The target is a YCII-related domain-containing protein from an unclassified Peniophora, possibly a single domain of it.

Target sequence: MSAGAANLTSATTPSVKHKFVVWAPDQVDALTRRLSVREAHLKGAGQLKEKGILLYGGATLTPESIAAIQPSEKKMTGSMLLYEAESIDVIREIIEKDVYYVNNVWDTGKIVIAPFVGAMPWPAN

Starting binder sequence: GKSARELIEELALRVYGGPDYDPDVDLRGLRREIERVARGTDDPEVKRLARALLRYIDRELAERQ

This is the structural model for those sequences.
């Protein structure tokens, strides 16, 4: 896939955008801290979604949470996020400013950021 | 029993699930339970989460007026 196609269709200097996947596991015993700053995190994520930068996001769970019936039994273990931006450096800056990063919710040494290309159409609904 | 940390996390998950997750959720009752847990511990992370939950609940209750 060539980035040149985007440049051929614009009269200005368009920003070529790429997709990035982020997997951000939480620190051990981070759930209380994660819940404490959840509202601030979702506010920031919502702003990025409105700008078209954050495309999708959610929390990972323990495997045991799959069988849980009660909400109190579902244990979050990290985040998985899909972004669209001009460069990986933009994504790194976003991640490093995230309330989960600065409050030691995420295990910053384990965060994976990788460019992403889809192999199939994005699922509807 | 459950530790203060386990209790506040369970309460938080019930609060944030709201009517869409638990249509019978009793925000005023949850508010009282959260205050009780926070008074019963010196754990600063539990108290921080409790404060966040109380702020969230108070906003939700005010919006329903």
């Amino acid at each position: 896939m060539s980035a040149g196609a985007a440049n051929l269709t614009s009269a200005t200097t368009p920003s070529v955008k790429h997709k990035f996947v982020v997997w951000a596991p939480d620190q051990v015993d981070a759930l209380t801290r994660r819940l404490s700053v959840r509202e601030a995190h979702l506010k920031g994520a919502g702003q990025l979604k409105e700008k078209g930068i954050l495309l999708y996001g959610g929390a990972t769970l323990t495997p045991e949470s799959i069988a849980a019936i009660q909400p109190s039994e579902k244990k979050m273990t990290g985040s998985m996020l899909l972004y669209e931006a001009e460069s990986i450096d933009v994504i790194r800056e976003i991640i490093e400013k995230d309330v989960y990063y600065v409050n030691n919710v995420w295990d910053t040494g384990k965060i994976v950021i990788a460019p992403f290309v889809g192999a199939m159409p994005w699922p509807a609904n | 029993g459950k530790s203060a940390r386990e209790l506040i996390e369970e309460l938080a998950l019930r609060v944030y699930g709201g009517p869409d997750y638990d249509p019978d959720v009793d925000l005023r009752g949850l508010r009282r339970e959260i205050e009780r847990v926070a008074r019963g511990t010196d754990d600063p992370e539990v108290k921080r989460l409790a404060r966040a939950l109380l702020r969230y609940i108070d906003r939700e209750l005010a919006e329903r007026q």

Every structure and binding effect described here is a computational prediction, not a measurement.

The first candidate carries E9D. In the binder's first helix, Glu9 packs against target Leu31, Thr32 and Leu35 and hydrogen-bonds to Thr32, including its backbone. Predicted binding is improved, and this candidate becomes the template for further substitutions. Asp9 keeps the packing and a hydrogen bond to Thr32 but gives up the backbone bond. The shorter side chain may hold similar contacts with less loss of flexibility.

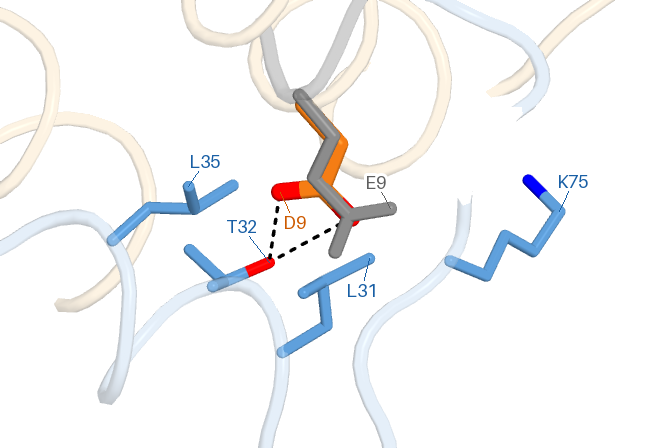
E9D beside target Leu31, Thr32, Leu35 and Lys75, with the old side chain gray, the new one orange and target residues blue. Dashes in these pictures mark polar contacts in a single prediction; the text follows the consensus of the predictions, so the two can differ.

R48W replaces an arginine in the binder's third helix that rests on target Ser36. Predicted affinity decreases sharply. The model finds no reliable bound arrangement, perhaps because a rigid indole cannot fit where flexible arginine does.

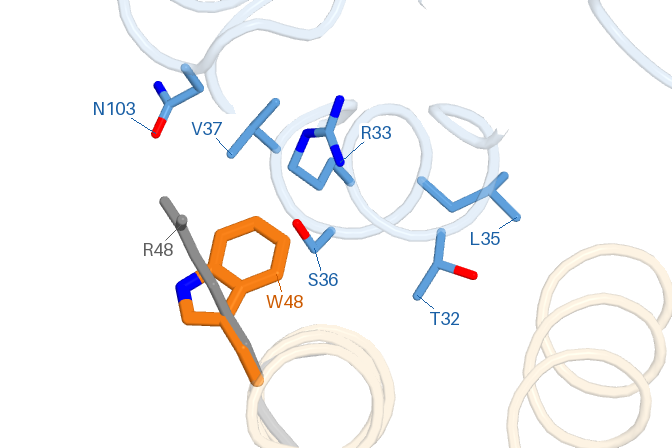
R48W, overlaid on the template's pose, near target Thr32, Arg33, Leu35, Ser36, Val37 and Asn103.

L13M alters a first-helix leucine that lies against target Ser72. Predicted binding is reduced, so the substitution is set aside. Met13 touches both Ser72 and Met76, while target Glu73 gains a salt bridge to binder Lys2 but also lies close to binder Glu10. Repulsion between these glutamates may offset the added contacts.

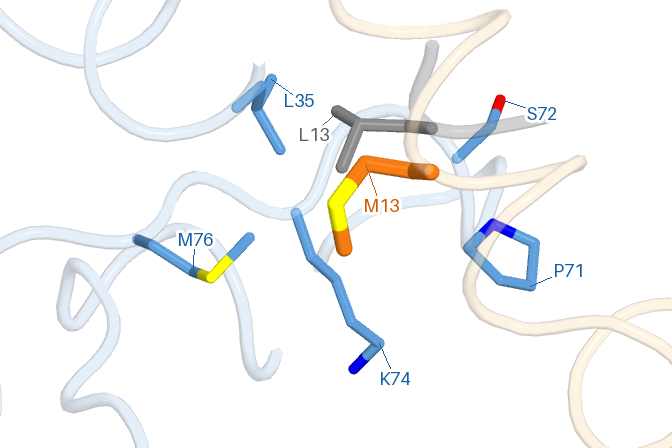
L13M with target Leu35, Pro71, Ser72, Lys74 and Met76.

D9F/E10D changes both Asp9, on the target's Leu31, Thr32 and Leu35 patch, and Glu10, which contacts target Ser72. The pair is predicted to destabilize the complex greatly, and no convincing pose emerges. Phenylalanine cannot make the side-chain hydrogen bond to Thr32, and aspartate may fall short of Ser72. Either could be responsible.

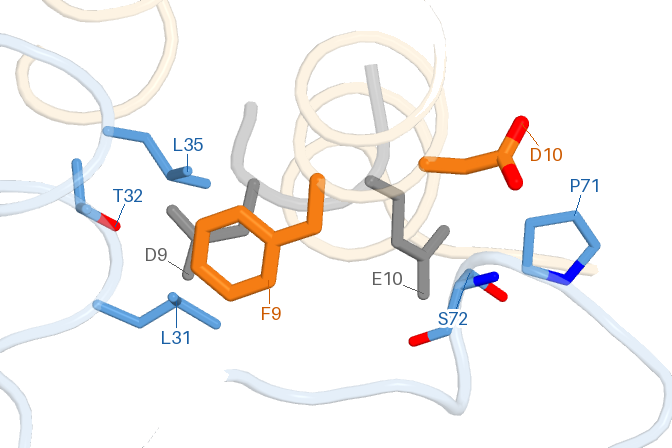
D9F/E10D with target Leu31, Thr32, Leu35, Pro71 and Ser72.

R28E/R32E reverses two charges in the binder's second helix, where neither arginine has a lasting contact with the target. By the model, this candidate is less likely to bind. The glutamates make no stable contact either, so any effect is probably indirect, through net charge or the binder's fold.

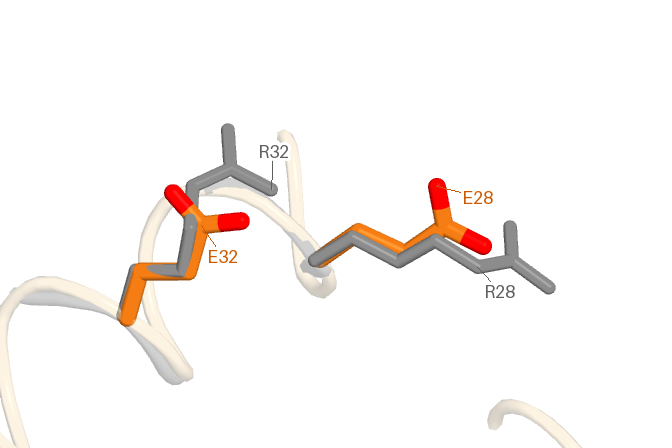
R28E/R32E, with the old binder overlaid on the new pose and no target residue near enough to draw.

R5Q replaces a first-helix arginine that hydrogen-bonds to target Thr32 in the starting design. Predicted affinity decreases steeply, and Asp9 remains the only change carried forward. The binder is no longer placed with confidence, suggesting that this template depends on the reach or charge of Arg5.

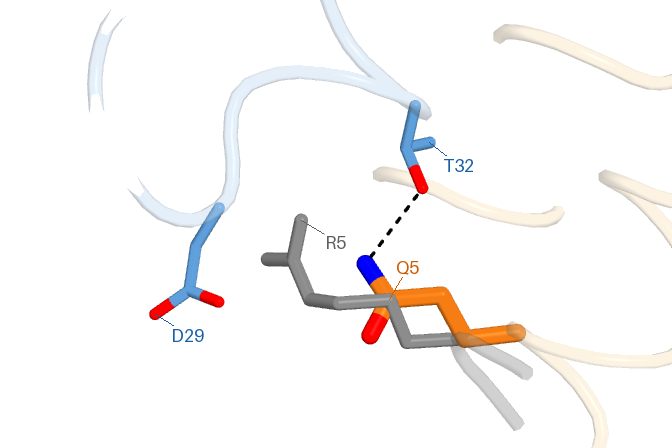
R5Q near target Asp29 and Thr32.

L13M/G17Y changes the leucine on target Ser72 together with Gly17, which makes no steady contact from one helical turn further along. The pair is predicted to stabilize the complex and joins the template. Both new residues pack on target Met76, and Tyr17 hydrogen-bonds to target Arg38. Since L13M alone is unfavorable, the tyrosine appears to make the difference, supplying a ring and a hydroxyl where glycine has no side chain.

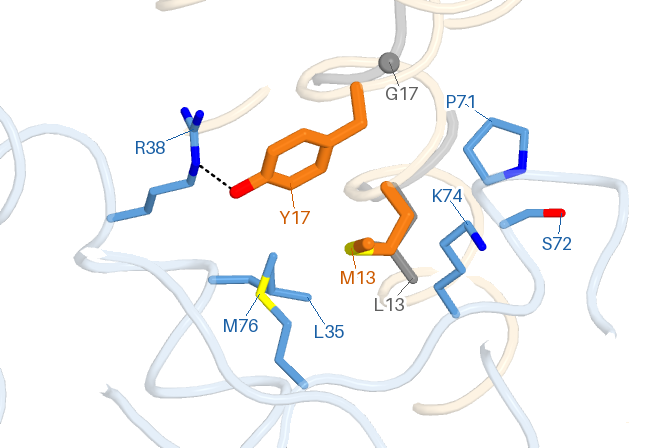
L13M/G17Y with target Leu35, Arg38, Pro71, Ser72, Lys74 and Met76.

A12I/Y16V alters two first-helix residues, Ala12 against target Leu35 and Tyr16 against target Arg38. Predicted binding is greatly reduced, with no dependable pose. Isoleucine may crowd Leu35, valine may not reach Arg38, and both are β-branched and less suited to a helix than alanine. Their effects cannot be separated here.

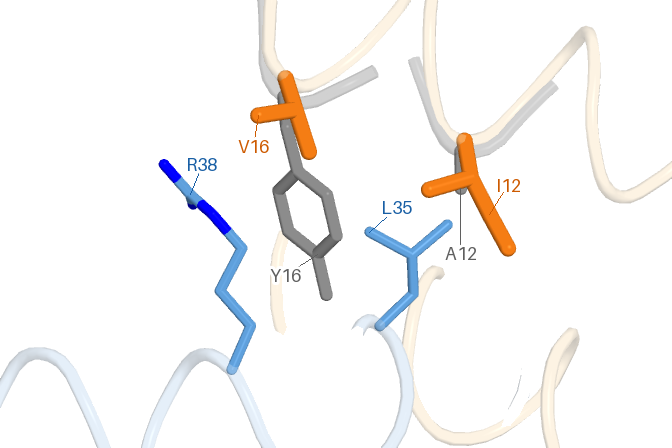
A12I/Y16V beside target Leu35 and Arg38.

In the third helix, E45W/L49A replaces Glu45, which forms a salt bridge with target Arg33, and Leu49, which packs on target Thr32, Leu35 and Ser36. The model rates this candidate far less likely to bind. It cannot settle on a complex, plausibly because a charge pair and much nonpolar surface disappear together.

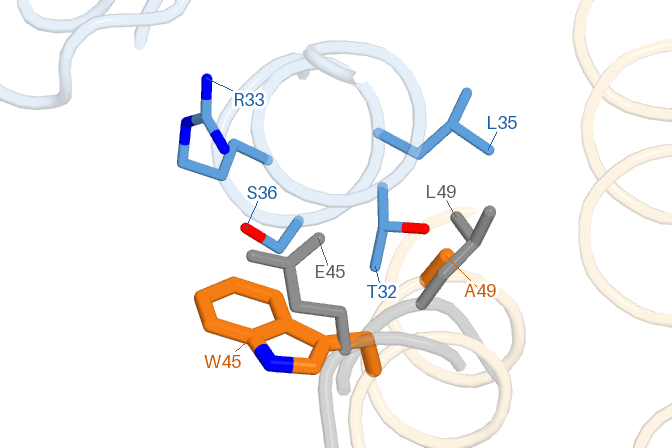
E45W/L49A with target Thr32, Arg33, Leu35 and Ser36.

M13N/G18D changes Met13, which rests on target Met76, and Gly18, which grazes target Pro71. Predicted affinity decreases, and the template stands. Asn13 packs on target Ser72 and hydrogen-bonds to the backbones of Ser72 and Lys74, while Asp18 finds no steady partner. Binder Tyr17 gains packing on target Arg38, but binder Tyr21 leaves Pro71. The new bonds may not repay the lost nonpolar contacts.

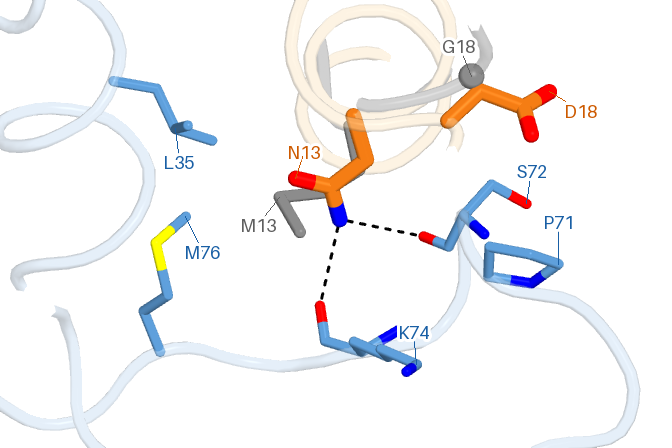
M13N/G18D with target Leu35, Pro71, Ser72, Lys74 and Met76.

D9H/Y21K replaces Asp9, hydrogen-bonded to target Thr32, and Tyr21, packed on target Pro71. Predicted binding is essentially unchanged, and neither substitution is kept. His9 reproduces the aspartate's contacts, suggesting that a negative charge is not essential there. Lys21 loses Pro71, but other binder residues may compensate: Arg5 hydrogen-bonds to target Thr32, Tyr16 bonds to the Leu35 backbone, and Met13 touches Ser72.

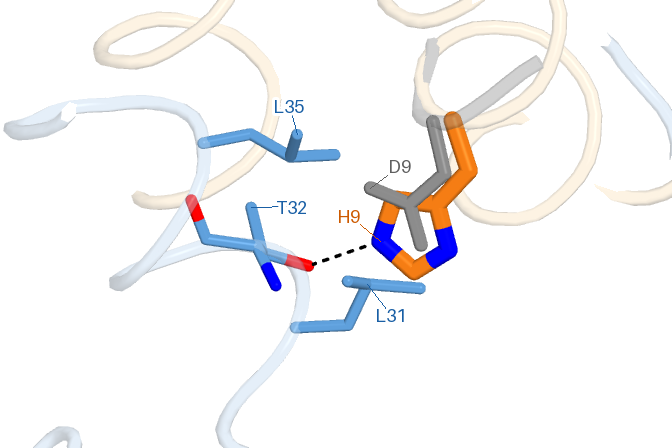
D9H against target Leu31, Thr32 and Leu35.

Y16Q removes the binder's aromatic ring that packs on target Arg38. This is predicted to destabilize the complex severely, leaving no trustworthy pose. As the only change, it points to Tyr16 as an anchor, whose broad, flat surface probably supports the arginine in a way glutamine cannot.

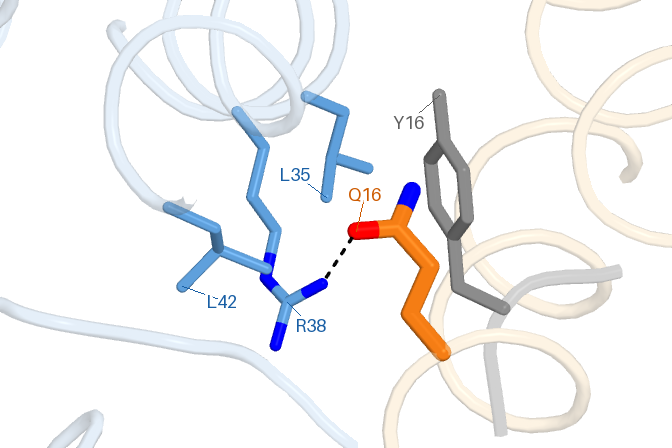
Y16Q near target Leu35, Arg38 and Leu42.

A12R/Y17F changes Ala12, against target Leu35, and Tyr17, which contacts target Arg38 and Met76. Predicted affinity decreases markedly. Without a credible pose the cause is uncertain: arginine brings bulk and charge to a nonpolar contact, while phenylalanine lacks the hydroxyl to bond with Arg38.

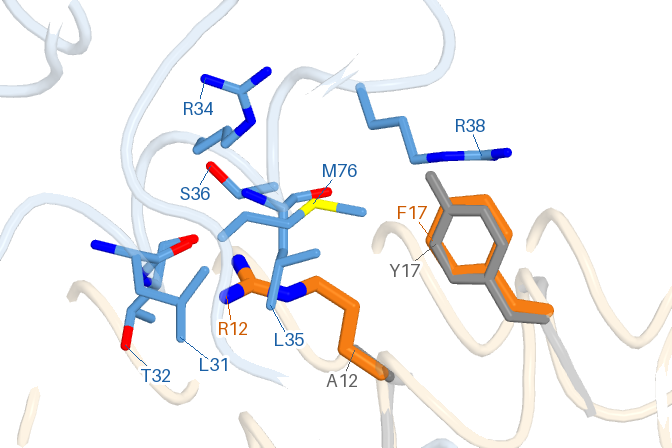
A12R/Y17F, overlaid on the template's pose, with target Leu31, Thr32, Arg34, Leu35, Ser36, Arg38 and Met76.

A12I/V46A again enlarges the alanine on target Leu35, and trims third-helix Val46, which only brushes target Thr32. This candidate is much less likely to bind, by the model, and its placement is unresolved. Every candidate that enlarges Ala12 fares similarly, which suggests little room there, although each also carries another substitution.

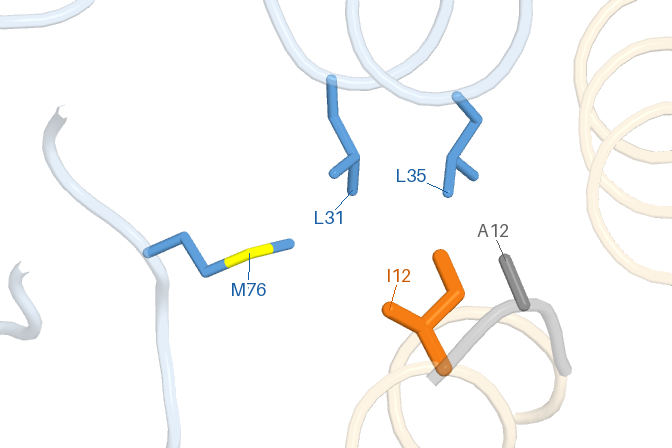
A12I near target Leu31, Leu35 and Met76.

D9S/L49I alters two binder residues that both pack on target Thr32 and Leu35. Predicted binding is reduced, and the template is retained. Ser9 touches only target Leu31 and loses the Thr32 hydrogen bond. Ile49 keeps the leucine's partners, but binder Glu45 loses its salt bridge to Arg33 and binder Arg48 leaves Ser36. New contacts from binder Arg5 to Thr32 and Tyr16 to Leu35 apparently do not cover these losses.

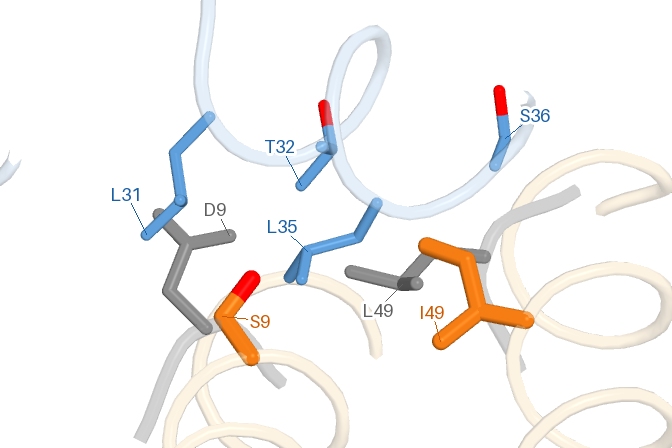
D9S/L49I with target Leu31, Thr32, Leu35 and Ser36.

R5Q/L54F changes Arg5, which now only grazes target Asp29 and Thr32, and third-helix Leu54, which has no steady target contact. Predicted affinity increases, and both substitutions are adopted. Gln5 merely skims Thr32, and Phe54 stays off the interface. Elsewhere, binder Tyr16 gains packing on target Leu35 and a hydrogen bond to its backbone, and the backbone of binder Leu49 bonds to Ser36. Phe54 may adjust how the helices sit, or the interface with Tyr17 may depend less on Arg5. Neither substitution can be credited alone, and the contrast with R5Q in the earlier template shows how much context can matter.

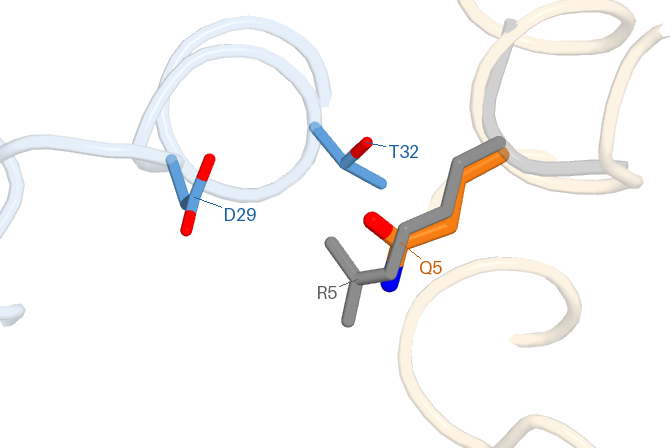
R5Q beside target Asp29 and Thr32.

This candidate is the best overall. It carries R5Q/E9D/L13M/G17Y/L54F, has a confidently modelled interface, and its predicted binding is greatly improved over the start.

Final binder sequence: GKSAQELIDELAMRVYYGPDYDPDVDLRGLRREIERVARGTDDPEVKRLARALFRYIDRELAERQ

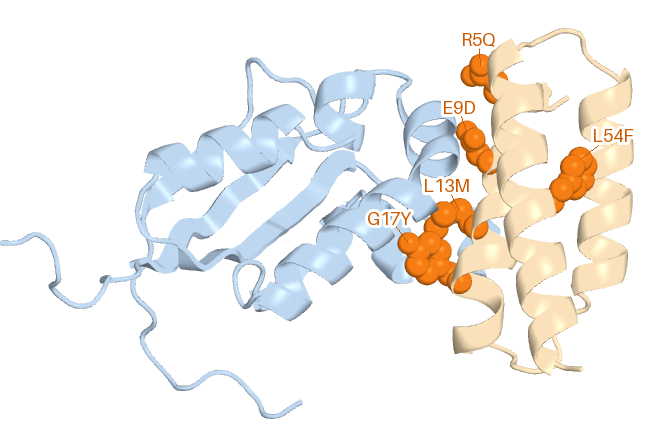
The final complex, with the target pale blue, the binder pale orange and side chains that differ from the start as orange spheres.

The predictions favor a binder whose first and third helices cover the target's helical surface from Leu31 to Glu39, with further contacts at Pro71, Ser72 and Met76. On the first helix, they favor a side chain at position 9 that both packs and hydrogen-bonds to target Thr32, with aspartate preferred to glutamate and histidine a plausible alternative. Position 12 appears best left small against target Leu35. Tyrosines at 16 and 17 suit target Arg38, and methionine at 13, when paired with Tyr17, covers target Met76.

On the third helix, the favored designs keep Glu45 opposite target Arg33, flexible Arg48 on Ser36, and nonpolar Leu49 across Thr32, Leu35 and Ser36. Binder Arg59 pairs with target Glu39, though no candidate tests it. The predictions argue against tryptophan at 48, losing the ring at 16 and making both 28 and 32 acidic, and, less conclusively, against enlarging position 12 or shrinking position 49.